Researcher: The target is a helix-turn-helix domain-containing protein from Mycobacteriaceae.

Target sequence: MTTPQRALLSIPEAIAELRISRTQLYRMRAQGRIRVLRLGHRVLVPYREIQRLIDEALAGTPSEAHGG

Starting nanobody, numbered sequentially along the chain: QVQLVETGGGLVQTGGSLRLSCKASGRTSNIIADGWFRQAPGKERDFVAKIIVGFGTTTYADSVKGRFTISRDNASNMVYLLMNNLKPEDTAVYYCAALLPDSSRYGGFYLYLYWGQGTQVTVSS

Modeller: Every structure and binding effect here is a computer prediction rather than a measurement.

Researcher: Do Ile52Leu and Ser103Asp make the nanobody a weaker predicted binder?

Modeller: Yes, weaker, so the starting design remains the baseline. Ile52 in CDR2 rests against the target's Ile54, while Ser103 in CDR3 only grazes its Gln24. The mutant has no reliable pose, so either the reshaped hydrophobic side chain or the added charge could be responsible.

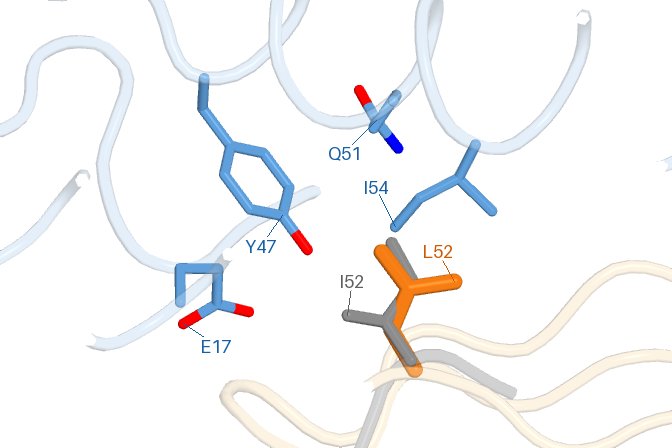
Ile52Leu near the target's Tyr47 and Ile54, with the old side chain gray, the new one orange and target residues blue. In every panel, a dashed line is a polar contact in that particular model; some don't hold up in repeat predictions, and the text doesn't count them.

Researcher: Are Thr57Val and Gly107Tyr likely to make it stickier?

Modeller: Yes, likely stickier, and this mutant becomes the baseline. In CDR2, Val57 gives up threonine's hydrogen bond to the target's Tyr47, but still lies against that ring and reaches Pro4. The binder's Ile52 also gains the target's Glu17 and Tyr47. In CDR3, position 107 loses a backbone hydrogen bond to the target's Gln31. Broader packing may outweigh the lost bonds, though neither replacement can take sole credit.

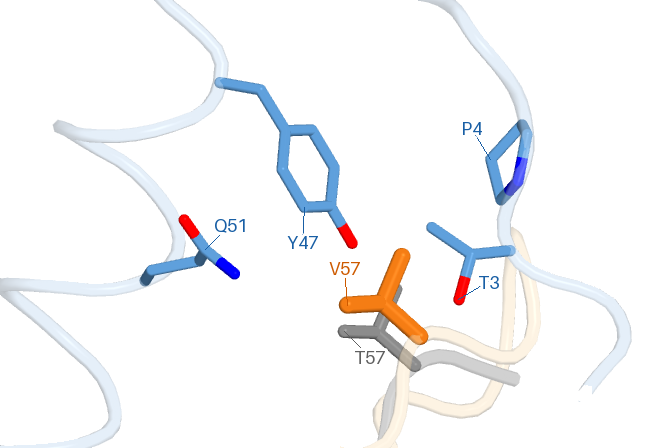
Thr57Val beside the target's Pro4 and Tyr47.

Researcher: Do Ile32Arg, Phe55Val and Gly56Thr reduce predicted binding?

Modeller: Yes, sharply, and no convincing pose remains. Ile32 in CDR1 sits against the target's Leu18, Arg19 and Ile54, an awkward place for another positive charge. In CDR2, valine probably cannot span Phe55's partners, the target's Arg6, Leu9, Glu17 and Tyr47. Threonine also restricts the backbone where Gly56 allows flexibility. Any of these could contribute.

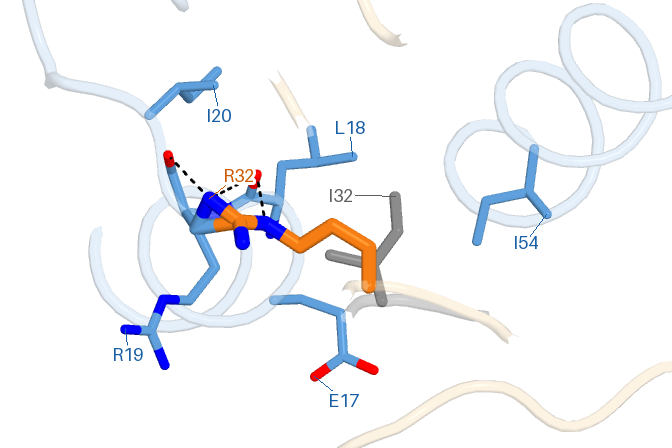
Ile32Arg beside the target's Leu18, Arg19 and Ile54.

Researcher: What happens to predicted binding with Ile32Val, Pro101Ala and Gly108Glu?

Modeller: It improves, and all three join the baseline. Val32 keeps the target's Leu18, Arg19 and Ile54, and Ala101 in CDR3 keeps its Arg19. Glu108 turns a glancing contact into a backbone hydrogen bond with the target's Gln24. The binder's Leu99 gains the target's Leu58, while its Val57 loses Pro4. The smaller side chains may let the loops settle more comfortably.

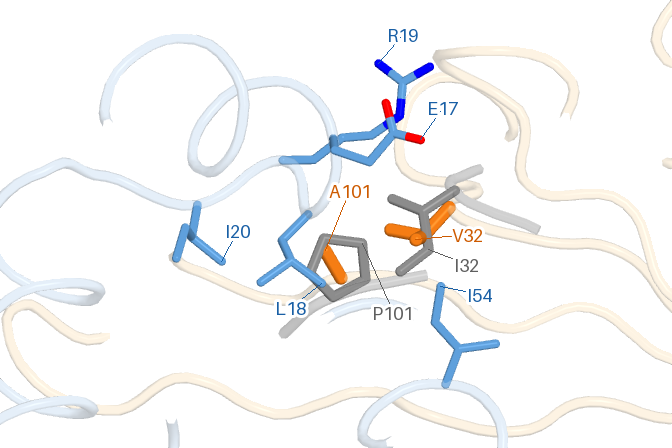
Ile32Val and Pro101Ala near the target's Leu18, Arg19 and Ile54.

Researcher: Do Val32Leu and Glu108Leu make it a weaker binder in the predictions?

Modeller: Yes, weaker, so neither stays. Leu32 meets the same target residues as valine, and Leu108 keeps the backbone bond to the target's Gln24. The binder's Leu99 does slip off the target's Leu58. Leucine may fit position 32 less well than valine or isoleucine, but the contacts explain little.

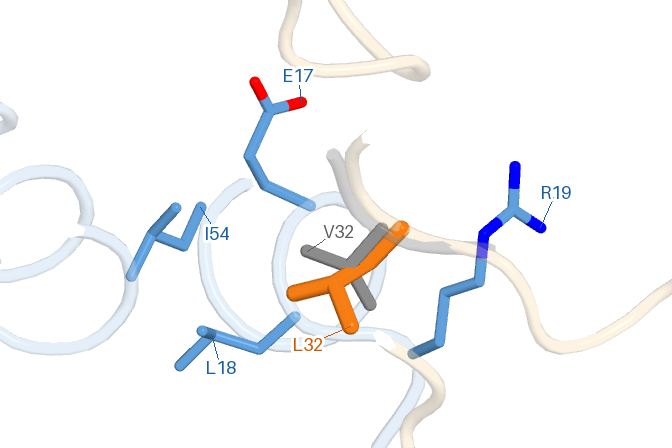
Val32Leu beside the target's Leu18, Arg19 and Ile54.

Researcher: Are Ala97Val and Phe109Gly, both in CDR3, likely to make it stickier?

Modeller: No, likely about the same, and the baseline stands. Val97 just brushes the target's Leu58. Removing the Phe109 ring loses packing against the target's Ile20, Gln24 and Met28, and the backbone bond to Arg33 goes too. However, the pose shifts and the binder's Tyr110 takes over Met28, which may compensate.

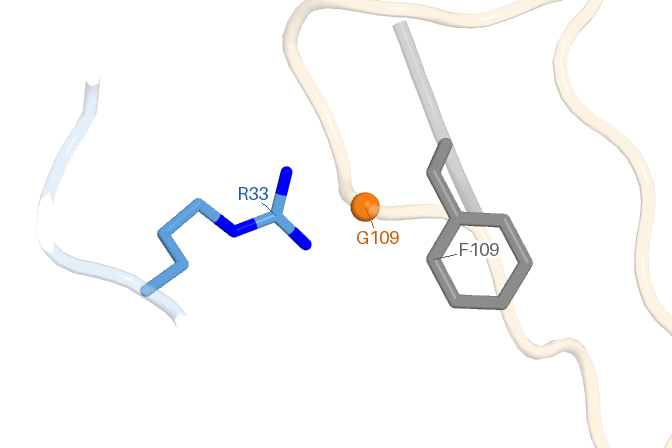
Phe109Gly near the target's Arg33, with the old binder laid onto the new pose.

Researcher: Do Phe55Glu, Ala97Val and Tyr106Ala reduce predicted binding?

Modeller: No, it holds, without displacing the baseline. Glu55 loses the target's Leu9 but keeps the backbone bond to Glu17, reaches Gln5 and Tyr47, and forms a salt bridge with Arg6. Repulsion from the nearby Glu17 may offset that attraction. Val97 and, in CDR3, Ala106 make only glancing contacts.

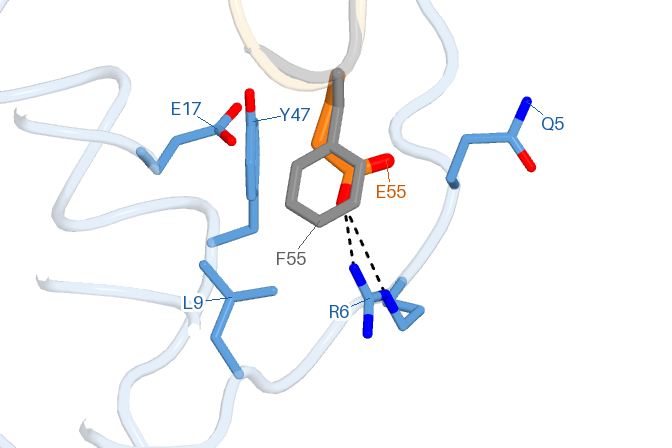
Phe55Glu among the target's Arg6, Glu17 and Tyr47.

Researcher: What happens in the predictions if we go with Ile52Tyr, Val57Thr and Ala101Ser?

Modeller: Binding gets much weaker, despite new hydrogen bonds. Tyr52 bonds to the target's Asp55, Thr57 to its Tyr47, and Ser101 to the backbone of its Leu18 and Arg19. But position 52 loses the target's Glu17 and Tyr47, and the binder's Ala33 and Lys50 both leave the target's Ile54. The bulky tyrosine may disturb that hydrophobic cluster.

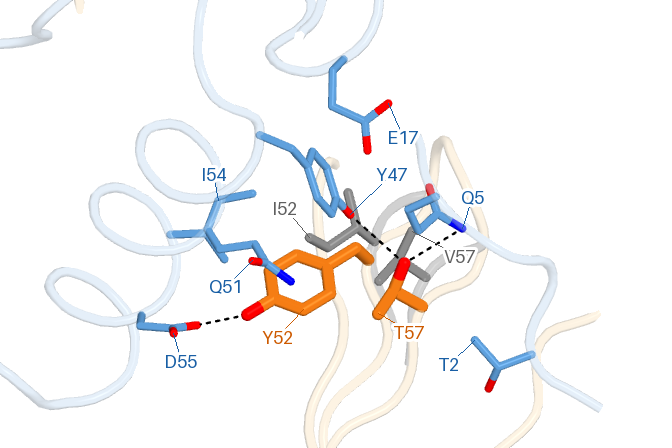
Ile52Tyr and Val57Thr near the target's Tyr47, Ile54 and Asp55.

Researcher: Do Val57Thr and Tyr106Pro make it a weaker predicted binder?

Modeller: No, binding is roughly unchanged, and so is the baseline. Thr57 restores the hydrogen bond to the target's Tyr47, and that ring gains the binder's Phe55 while losing its Ile52. Pro106, like the tyrosine, hardly meets the target. Threonine thus seems tolerable at 57, which points toward positions 52 or 101 for the previous mutant's drop.

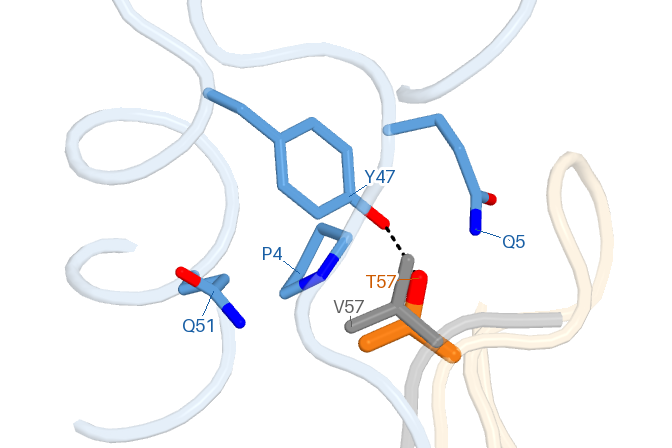
Val57Thr beside the target's Gln5 and Tyr47.

Researcher: Are Tyr107Gly and Leu111Met likely to make it stickier?

Modeller: No, likely no different, so neither is kept. Gly107 loses the tyrosine's packing and backbone bond with the target's Arg27. Also in CDR3, the flexible Met111 extends leucine's contact with the target's Ala57 to Leu53 and Ile54. The loss and gain may cancel.

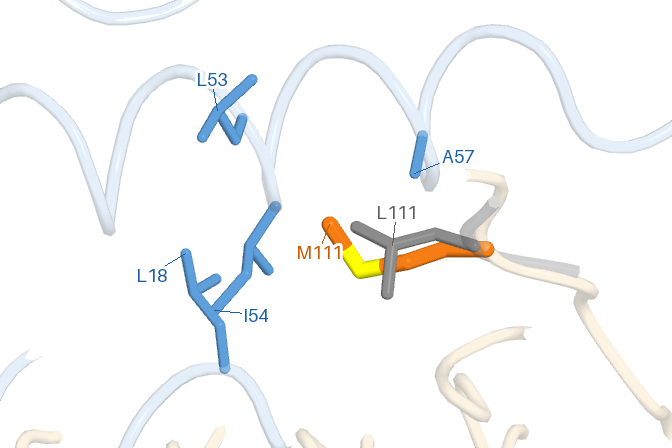
Leu111Met against the target's Leu53, Ile54 and Ala57.

Researcher: Do Val32Leu and Gly54Arg reduce predicted binding?

Modeller: Yes, greatly, leaving no dependable pose. Leu32 already appears in one weaker mutant. The binder's Gly54, in CDR2, lies at the edge of the target's Glu17. Arginine might seem a natural partner for that acid, but the loop may need glycine's small size or flexibility.

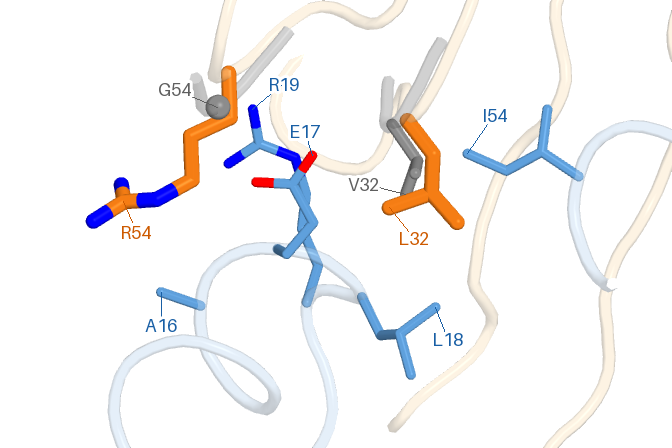
Val32Leu and Gly54Arg near the target's Glu17, Leu18 and Arg19.

Researcher: What happens to predicted binding with Phe55Trp and Tyr106Pro?

Modeller: It improves, giving a new baseline. Trp55 keeps phenylalanine's contacts with the target's Leu9 and Glu17, including the backbone bond, and its larger ring adds Pro4, Ala7 and Tyr47. Pro106 now rests on the target's Thr23, and the binder's Asp102 and Ser103 engage the target's Gln24 and Ile20. Since Pro106 brings no net gain alongside Thr57, tryptophan is the likelier contributor, although it is never tried alone.

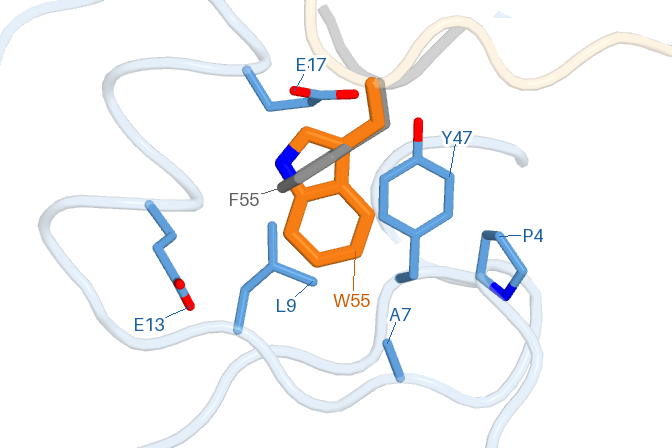
Phe55Trp among the target's Pro4, Ala7, Leu9, Glu17 and Tyr47.

Researcher: Do Thr58Glu and Tyr107Gly make it a weaker predicted binder?

Modeller: Yes, weaker, and both are dropped. In CDR2, Glu58 loses threonine's faint contact with the target's Gln5. Gly107 trades packing on the target's Arg27 for a backbone bond, while the binder's Ser103 and Pro106 leave the target's Ile20 and Thr23. The tyrosine may support this loop, but glycine is tolerated alongside Met111 on the earlier baseline, so the cause is uncertain.

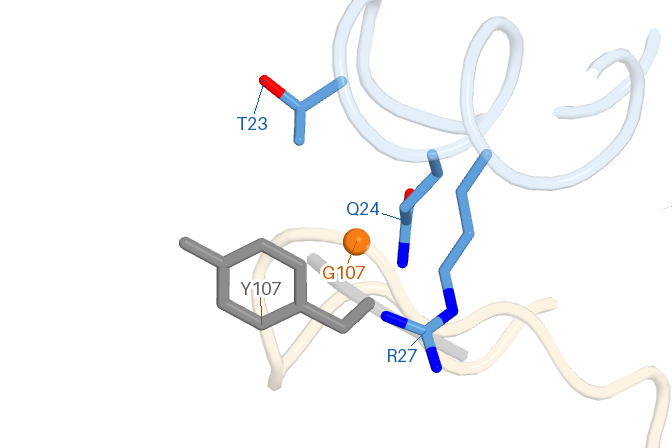
Tyr107Gly near the target's Thr23, Gln24 and Arg27.

Researcher: Are Asn30Trp and Lys50Trp likely to make it stickier?

Modeller: No, likely far less sticky, with no trustworthy pose. Asn30 in CDR1 only skims the target's Arg19. Lys50 in CDR2 does two jobs, laying its carbon chain against the target's Ile54 and Leu58 and pairing its charge with Asp55. Tryptophan cannot form that salt bridge and may crowd the site, making position 50 the stronger suspect.

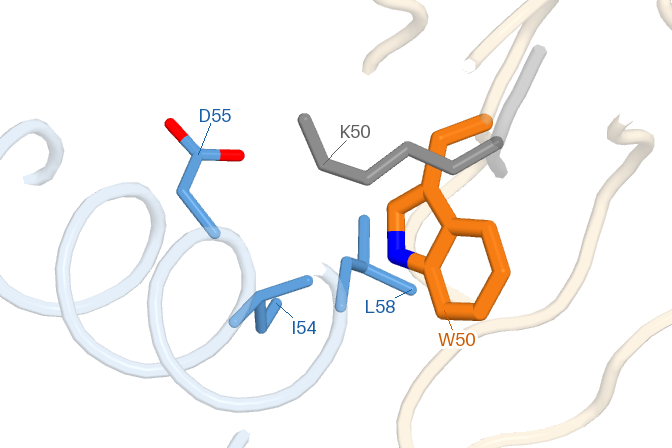
Lys50Trp beside the target's Ile54, Asp55 and Leu58.

Researcher: Do Ala33Tyr and Pro106Thr reduce predicted binding?

Modeller: Yes, severely, and the binder cannot be placed with confidence. Ala33 in CDR1 already touches the target's Ile54 with just a methyl group, so a ring probably lacks room. Replacing Pro106 could loosen CDR3 near the target's Thr23, though that position accepts tyrosine and alanine in other designs.

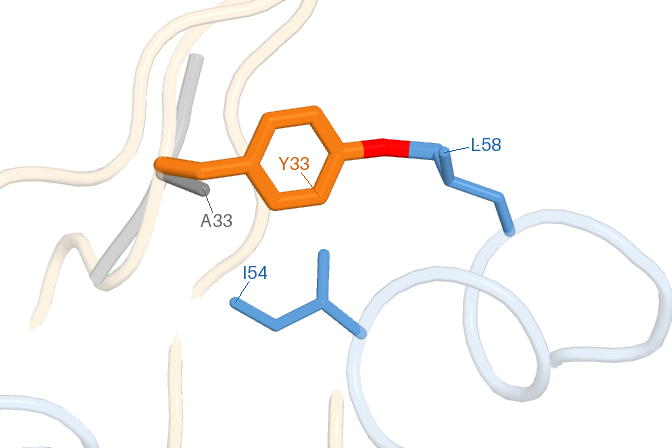
Ala33Tyr near the target's Ile54 and Leu58.

Researcher: What happens to predicted binding with Trp55Ser and Tyr110His?

Modeller: It gets much weaker. Ser55 hydrogen-bonds to the target's Glu17 and Tyr47, but all of tryptophan's packing disappears, including that on Pro4, Ala7 and Leu9. In CDR3, His110 loses the tyrosine's contact with the target's His66. Small polar contacts seem a poor exchange for broad aromatic ones.

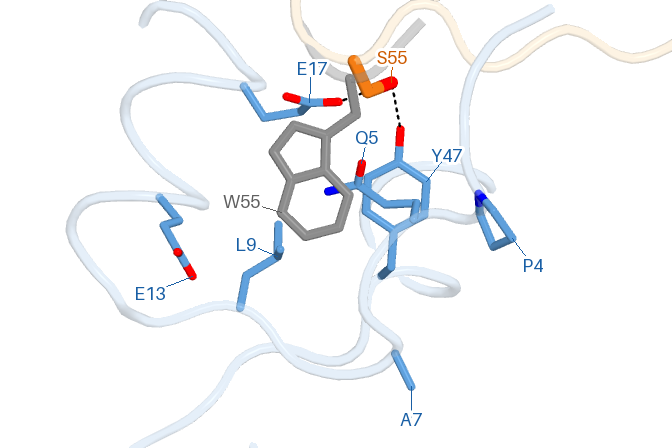
Trp55Ser near the target's Leu9, Glu17 and Tyr47.

Researcher: Do Asn30Asp, Ser103Asp and Leu111Ile make it a weaker predicted binder?

Modeller: Yes, far weaker. Asp30 still only skims the target's Arg19, and Ile111 keeps its Ala57 but loses Ile54. Asp103 gains hydrogen bonds to the target's Ser21, yet the binder's Ala101 leaves the target's Arg19, and its Asp102 and Arg105 lose their backbone bonds to the target's Gln24. A second acid beside Asp102 may distort CDR3.

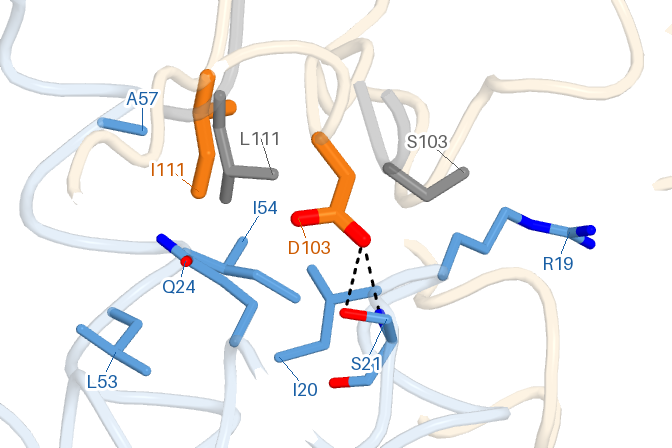
Ser103Asp and Leu111Ile near the target's Ile20, Ser21, Ile54 and Ala57.

Researcher: Which design comes out best overall?

Modeller: The baseline carrying Ile32Val, Phe55Trp, Thr57Val, Pro101Ala, Tyr106Pro, Gly107Tyr and Gly108Glu. It is predicted to bind far better than the start, with a confidently modelled interface.

Its sequence is: QVQLVETGGGLVQTGGSLRLSCKASGRTSNIVADGWFRQAPGKERDFVAKIIVGWGVTTYADSVKGRFTISRDNASNMVYLLMNNLKPEDTAVYYCAALLADSSRPYEFYLYLYWGQGTQVTVSS

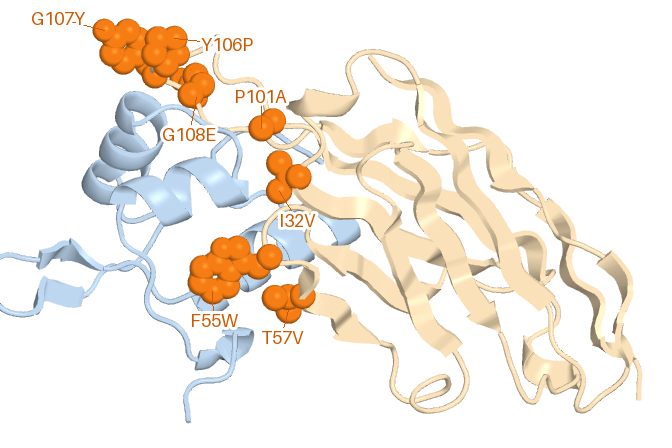
The whole final complex, with the target pale blue, the binder pale orange and side chains that differ from the start as orange spheres.

Researcher: What does this target want from a binder?

Modeller: The predictions favor closely fitting hydrophobic side chains around the target's helical Ile54, Ala57 and Leu58. On the binder, that means a compact valine at 32, alanine at 33, isoleucine at 52, leucine at 99 and leucine or methionine at 111, with Lys50 adding a salt bridge to the target's Asp55.

They also favor a broad aromatic at binder position 55, preferably tryptophan, covering the target's Pro4, Ala7, Leu9, Glu17 and Tyr47, with valine or threonine at 57. CDR3 fares well with Ala101 on the target's Arg19, Pro106 on its Thr23, Tyr107 on its Arg27 and backbone bonds to its Gln24, while Phe109 appears replaceable.

Since replacements always come in combination, the warnings are inferences. The predictions argue against bulky residues at binder positions 33, 50, 52 and 54, leucine or arginine at 32, short side chains at 55 and aspartate at 103. Above all, they disfavor gaining hydrogen bonds at the cost of the main hydrophobic packing.